A glutamate on one strand of the target, a DUF2190 family protein from Hydrogenothermaceae, holds out a negative charge beside a largely nonpolar surface. The binder that meets it is a nanobody, numbered here sequentially along its chain. All structures and binding effects below are computed estimates that experiments would have to confirm.

Target: MLRYDRDDRVLIKNTGTSDIAANSLVKVGNWVGVAYTDIPAGQEGIIMTRGVFELPVADPTVAIASGDLLQYDGNGGVKPYDSTDTANPKIGKAFAEKIAGETTVLVTLMPELY

Starting nanobody: QVQLQESGGGLVQAGGSLRLSCAVSGSLSGFISLDWYRQAPGKQRELVASLPGQHLIYYADSVKGRFTITRDNAKNTVYLQMNSLKPEDTAVYYCHAKERSGFRGGRGPSYWGQGTQVTVSS

The predicted pose of the binder on its target:
Amino acid sequence: MLRYDRDDRVLIKNTGTSDIAANSLVKVGNWVGVAYTDIPAGQEGIIMTRGVFELPVADPTVAIASGDLLQYDGNGGVKPYDSTDTANPKIGKAFAEKIAGETTVLVTLMPELY
Amino acid sequence: QVQLQESGGGLVQAGGSLRLSCAVSGSLSGFISLDWYRQAPGKQRELVASLPGQHLIYYADSVKGRFTITRDNAKNTVYLQMNSLKPEDTAVYYCHAKERSGFRGGRGPSYWGQGTQVTVSS
Repeated sequence: MLRYDRDDRVLIKNTGTSDIAANSLVKVGNWVGVAYTDIPAGQEGIIMTRGVFELPVADPTVAIASGDLLQYDGNGGVKPYDSTDTANPKIGKAFAEKIAGETTVLVTLMPELY
Repeated sequence: QVQLQESGGGLVQAGGSLRLSCAVSGSLSGFISLDWYRQAPGKQRELVASLPGQHLIYYADSVKGRFTITRDNAKNTVYLQMNSLKPEDTAVYYCHAKERSGFRGGRGPSYWGQGTQVTVSS
């Protein structure tokens, strides 16, 4: 259940032209989070900005150690922090090791990082 | 239990094409990753192509430009279109699906097909 004294759920408006699927990672304005429900184009919905999620990786060949700093990849996935990418925010840390060849990583989202 | 069944493998001449299919016993929307791996004799299984998440597509460098992964949500089927095949593409090809773990928690379970043989003769 959502309560006003929780800060891990944020109401956003999907101003894009595509629907946002539930459980997808999205950036809407200055918020990055995981959609709690489907959010059709032009409608409001809730994103989760904290918590541990299994999220897709931009490059499955890259190993990620537990605790590594992670960045939004610009397209619904995550990548290791790259200081030369100033367009995309840091979003959290790897919650567990991701070995090379795996297509997802566990991420603890940390909005304080952006 | 989720079941994956590959089909479409076979023997083909170099330069030829094959289309692999993976029939999934459940809705494709339940999976965070839908993937093709391959294992050549004497080698480790390697990721060939992947649909991780909603919008991402990944291809191994060795197949980029030649292979195309797609999905048909209505038929609960994942495809691998393989063009310009080379003898080095000879392997058993495996379909793989990774189920979502839900709102919070650990990793979702993985499911594998039994594999389909692709043999490319020179």

That glutamate is E54. At the start, the binder's CDR3 loop reaches it through salt bridges from K98 and R107 and a backbone hydrogen bond from G108. The binder's I32 lies across target residues 54 to 56 and T104, its Y58 covers target P60 and T61, and its F103 leans on target Y36 and F53. Each variant is built from the working design, the best so far.

The first variant is I32G/L56I, and the predicted verdict is weaker binding. No reliable pose emerges. Glycine removes the CDR1 side chain that covered the target's strand, while isoleucine reshapes a CDR2 contact with target P56 and N75. Either could be responsible.

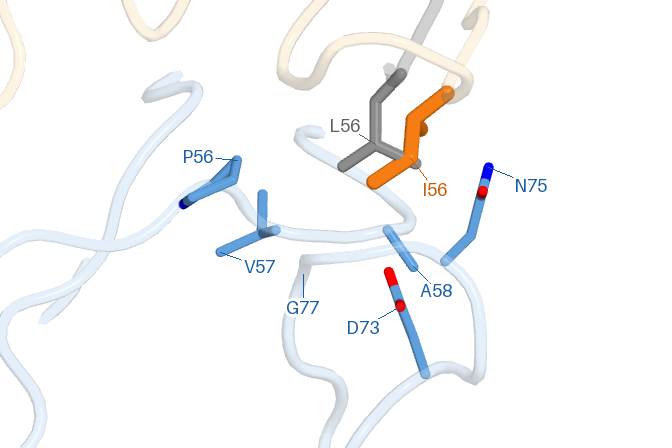
L56I is shown near target P56, D73 and N75, with the old side chain gray, the new one orange and target residues blue. In every panel, a dashed line is a polar contact in that particular model; a bond that most other predictions lack is treated as absent in the text.

Compared with the working design, the binder carrying S33L/P52V shows a large predicted loss of affinity. Its placement is uncertain. Leucine cannot make the side-chain hydrogen bond that CDR1's S33 offered target T103, which may matter, but valine also replaces a CDR2 proline that only grazed the target.

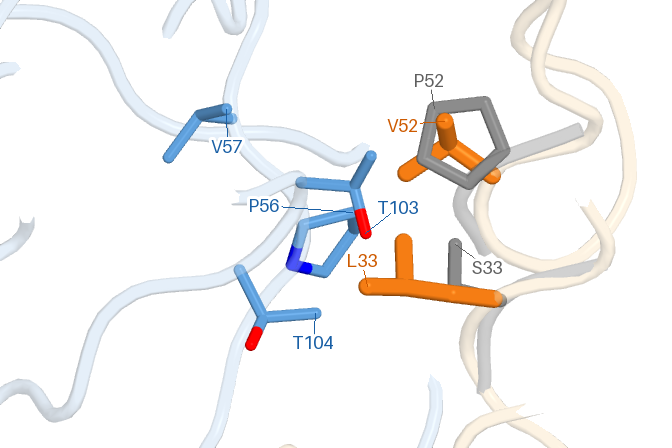
P52V and S33L are laid onto the earlier design's pose, near target P56, V57, T103 and T104.

Benchmarked against the working design, P52I/G105F ranks far higher for predicted binding. Isoleucine settles against target P56, P60 and T103, and the new CDR3 phenylalanine meets target V52 and F95, where the old residues made little contact. The binder's Q54 also gains a hydrogen bond to the backbone of target A21, while its L47 leaves T103. Burying more nonpolar surface probably helps, though the credit cannot be divided. Both changes enter the working design.

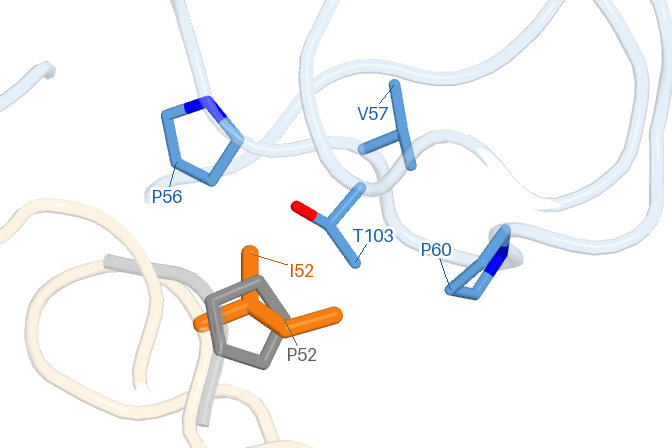
P52I is shown with target P56, V57, P60 and T103.

When I52Q/L56N is set against this new working design, its modelled binding is far inferior. Glutamine keeps only the target P56 contact, giving up P60 and T103. Asparagine gains a hydrogen bond to target D73 but leaves P56, and the binder's Q54 loses its bonds to the backbone of target D19 and A21. Polar amides seem poor substitutes along this proline-bearing surface.

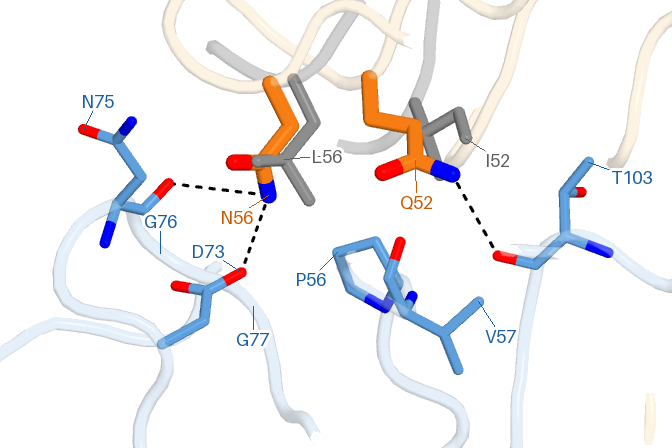
L56N and I52Q are shown with target P56, D73, N75 and T103.

For S50Q/R100F, the predicted verdict is much weaker binding. The binder's S50, in CDR2, only brushed target T103, and its R100, in CDR3, skimmed target residues 22 to 24. Those faint contacts do not explain the result, and the variant has no dependable pose.

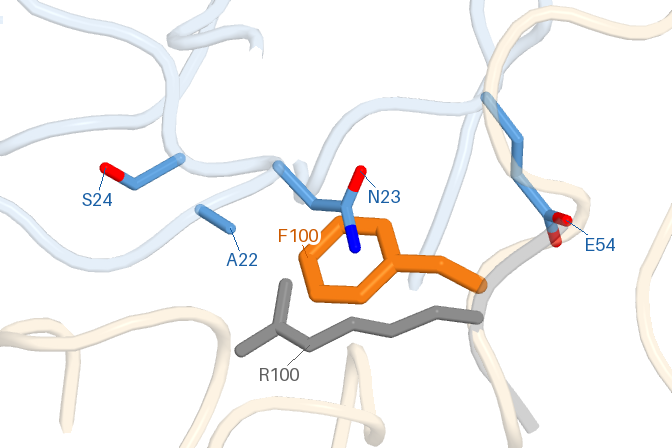
R100F is shown with target A22, N23, S24 and E54.

The binder carrying S101H shows a loss of predicted affinity. Histidine preserves this CDR3 position's hydrogen bond to target E54, but the binder's I32 slips off E54 and its Q54 loses both backbone partners. Although binder R100 gains contact with target N23, the larger ring may unsettle the surrounding fit.

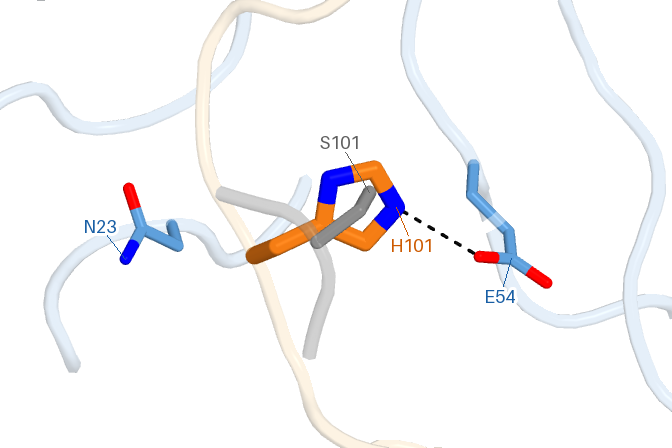
S101H is shown with target N23 and E54.

H55S ranks below the working design for computed binding. In CDR2, serine turns a glancing contact with target N75 into a hydrogen bond, while neighbouring binder Q54 loses its bond to target A21. A new hydrogen bond need not be a net gain, since exposed polar groups already bond with water.

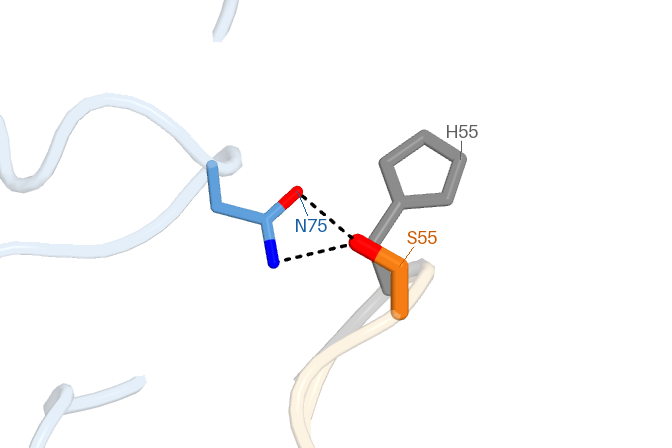
H55S is shown with target N75.

Set against the working design, S33Q/G108N has far inferior predicted binding. The model cannot place it with confidence. The binder's S33 both touched and hydrogen-bonded to target T103, and its G108 brought the backbone up to target E54. Such close approaches may leave little room for larger side chains.

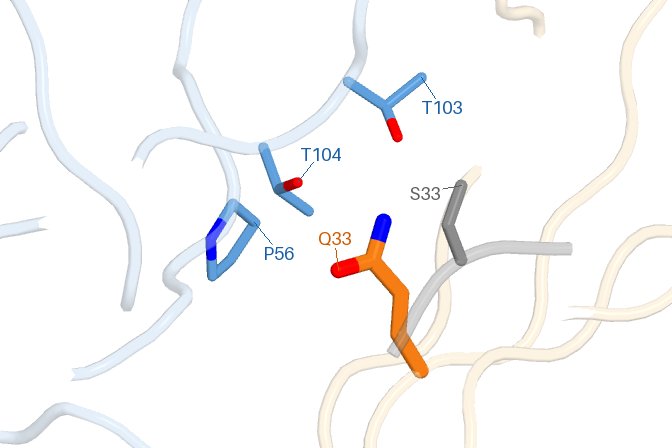
S33Q is shown with target P56, T103 and T104.

With K98L, the modelled verdict is much weaker binding, and no convincing pose remains. Lysine lay along target T104 and ended in a salt bridge to E54. Leucine offers a hydrocarbon surface but no charge, so this lone change suggests that the charge pairing matters.

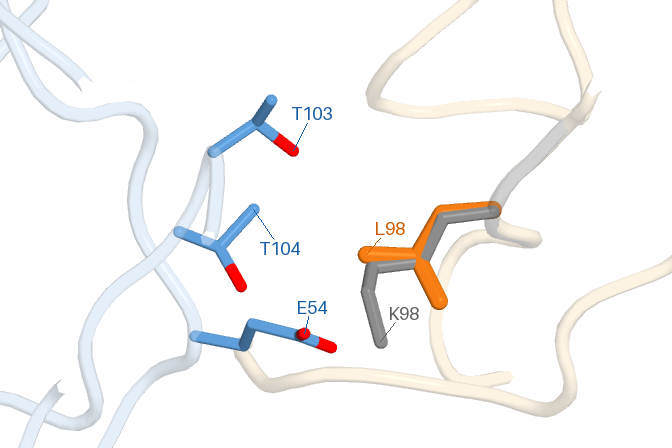
K98L is laid onto the earlier design's pose, near target E54, T103 and T104.

The binder carrying G53F/R104S shows a steep drop in expected affinity. Its pose is unresolved. G53 in CDR2 only grazed target P56, as R104 in CDR3 did target V52, so lost contacts explain little. A phenyl ring may not fit where glycine sat.

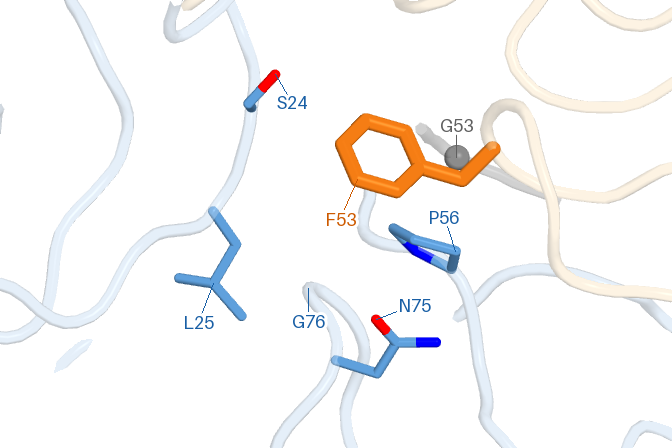
G53F is shown with target S24, L25, P56, N75 and G76.

Benchmarked against the working design, S101P/F103M ranks lower for predicted binding. Proline touches target E54 but cannot donate a hydrogen bond, and binder I32 loses its E54 contact. Methionine finds no stable hold where phenylalanine rested against target Y36, M48 and F53, a patch that plausibly prefers a flat ring.

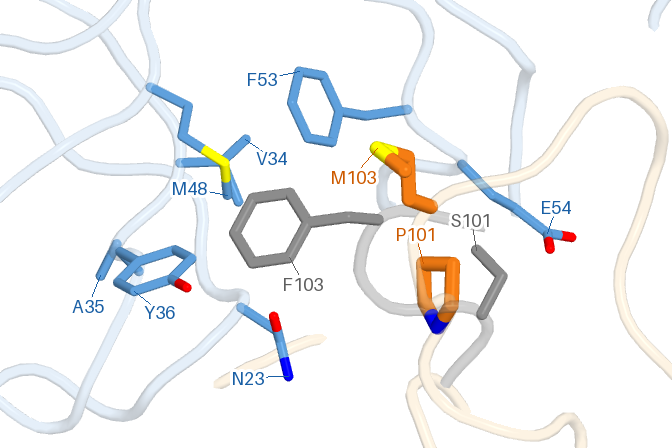
F103M and S101P are shown with target Y36, M48, F53 and E54.

G53R is tested alone, and its computed binding is far inferior. It too lacks a trustworthy pose. With both arginine and phenylalanine appearing in poor variants here, the likely need is for glycine's small size or backbone freedom beside target P56.

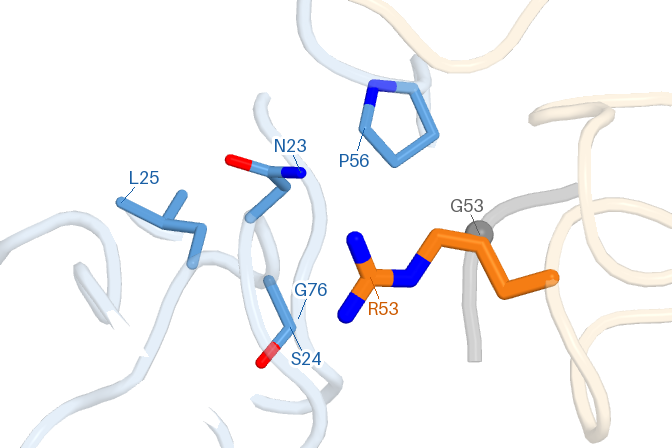
G53R is shown with target N23, S24, L25, P56 and G76.

For I52W, the predicted verdict is much weaker binding. Isoleucine fitted among target P56, P60 and T103, whereas the tryptophan variant cannot be docked reliably. The space probably has a size limit, however nonpolar its occupant.

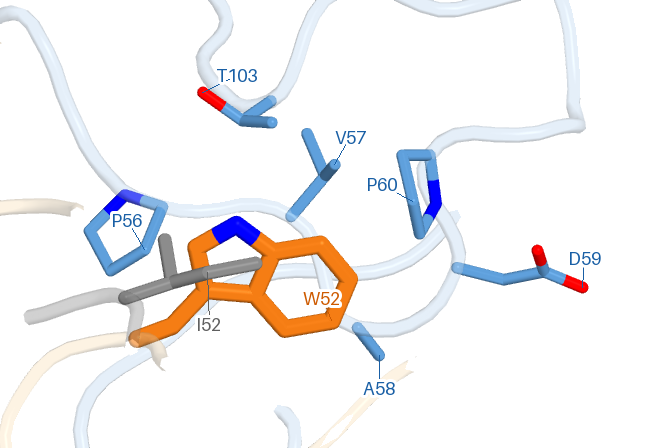
I52W is shown with target P56, V57, P60 and T103.

Compared with the working design, the binder carrying I52P/F103Y shows a large loss of modelled affinity. Proline again only skims the target, and tyrosine fails to hold the target's Y36, M48 and F53 patch, perhaps because of its hydroxyl. The binder's F105 and Q54 lose target V52 and A21, respectively, and a new bond from its R107 to the backbone of target E97 apparently cannot compensate.

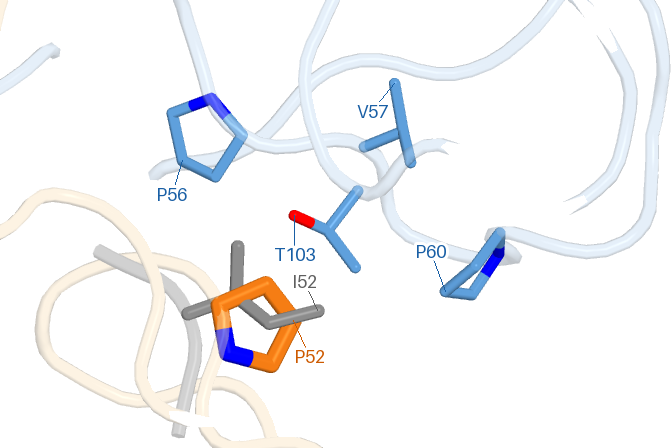
I52P is shown with target P56, V57, P60 and T103.

R100G ranks above the working design for predicted binding. Arginine hardly engaged target residues 22 to 24, and glycine merely brushes E54, so the benefit seems indirect. Binder S101 now bonds to target E54 through its backbone, and binder F103 reaches target N23, suggesting that a more flexible CDR3 seats better. The gain comes even though binder L56 leaves target N75 and binder Q54 loses its backbone partners, so those bonds alone are unlikely to explain earlier losses. R100G joins the working design.

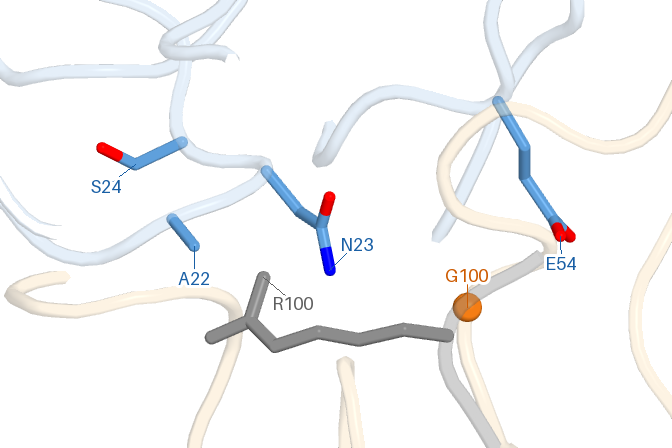
R100G is shown with target A22, N23, S24 and E54.

Set against the updated working design, I32E/G102I has far inferior expected binding. No clear pose is found. Glutamate puts a negative charge where isoleucine covered target L55, P56 and T104, close to the acidic E54. Isoleucine at 102 adds bulk to a CDR3 position that just skirted target N23 and F53. Either change could disrupt the fit.

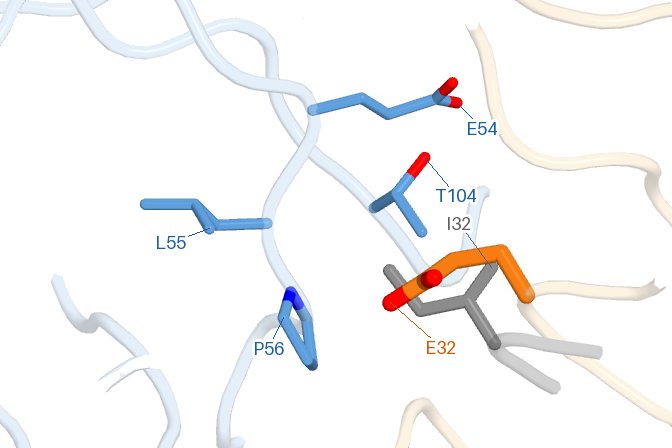
I32E is shown with target E54, L55, P56 and T104.

For K98R/G108R, the computed verdict is much weaker binding. Both arginines form salt bridges with target E54, and the backbone bond from binder position 108 survives. Yet position 98 leaves target T104, and the binder's S33, S101 and F103 lose, respectively, snug contact with T103, the backbone bond to E54 and contact with N23. Binder Q54 does gain target S24, but crowding E54 with bulky positive groups seems to cost more than it earns.

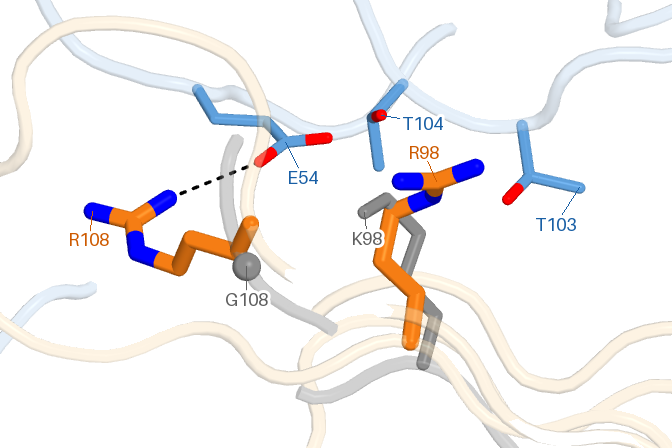
K98R and G108R are shown with target E54, T103 and T104.

The binder carrying I52L/F105G shows a gain in predicted affinity. Leucine keeps target P60 and T103 while releasing P56, and glycine gives up target V52 and F95. Meanwhile, binder Q54 hydrogen-bonds to target S24 and the backbone of D19 and A21, which suggests a better seated CDR2. F105 is evidently dispensable alongside L52, though neither change is isolated. Both are carried forward.

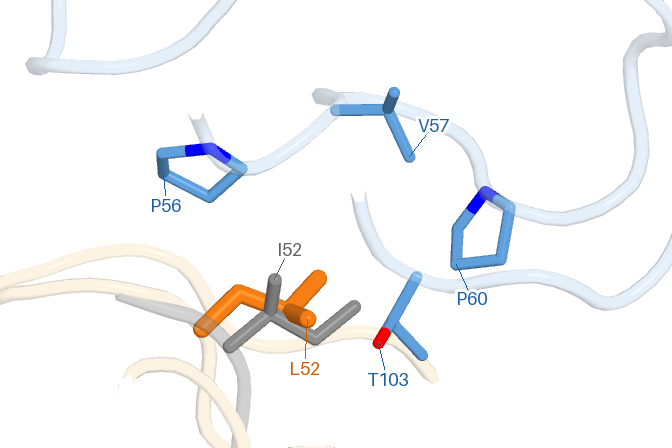
I52L is shown with target P56, V57, P60 and T103.

Benchmarked against that working design, D35K/S101K ranks far lower for modelled binding. Its position on the target is undetermined. D35, in CDR1, made only slight contact with target T103, and S101 bonded to target E54 through its backbone. These contacts do not settle the cause, though two long, positive side chains may be hard to accommodate.

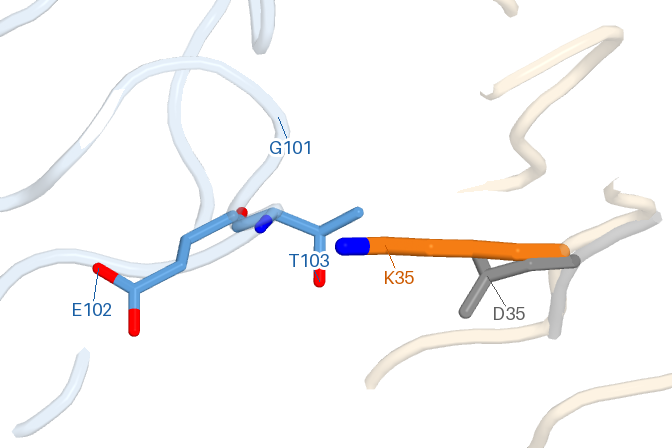
D35K is laid onto the earlier design's pose, near target G101, E102 and T103.

The best design overall differs from the start only by P52L/R100G. It has a confidently modelled interface and is predicted to bind far better.

Final nanobody: QVQLQESGGGLVQAGGSLRLSCAVSGSLSGFISLDWYRQAPGKQRELVASLLGQHLIYYADSVKGRFTITRDNAKNTVYLQMNSLKPEDTAVYYCHAKEGSGFRGGRGPSYWGQGTQVTVSS

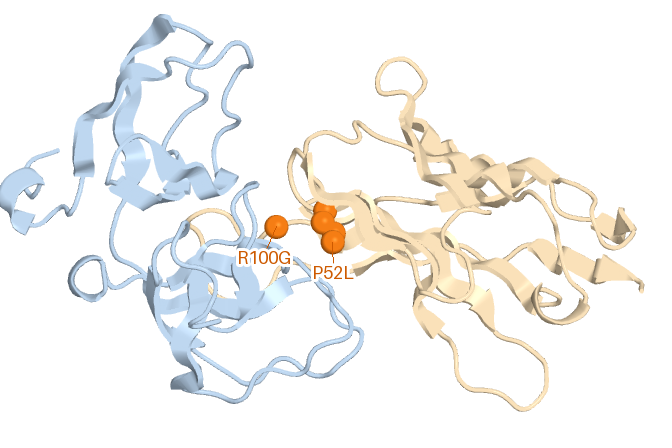
The final complex is shown with the target pale blue, the binder pale orange and the side chains that differ from the start as orange spheres.

The predictions favor a binder that meets target E54 with lysine at 98 and backbone hydrogen bonds from small residues at 101 and 108, supported by R107. Around that polar centre, they favor fitted nonpolar side chains: binder I32 over target L55 and P56, leucine or isoleucine at 52 against target P60 and T103, and binder F103 on target Y36, M48 and F53. The binder's L47, L56 and Y58 extend this cover, while its S33 and Q54 supply hydrogen bonds to target T103 and S24. Glycine is favored at binder positions 53 and 100. The changes to avoid are bulk at 53, an oversized or polar residue at 52, loss of the charge at 98, and extra large, positive side chains crowded around the target's E54.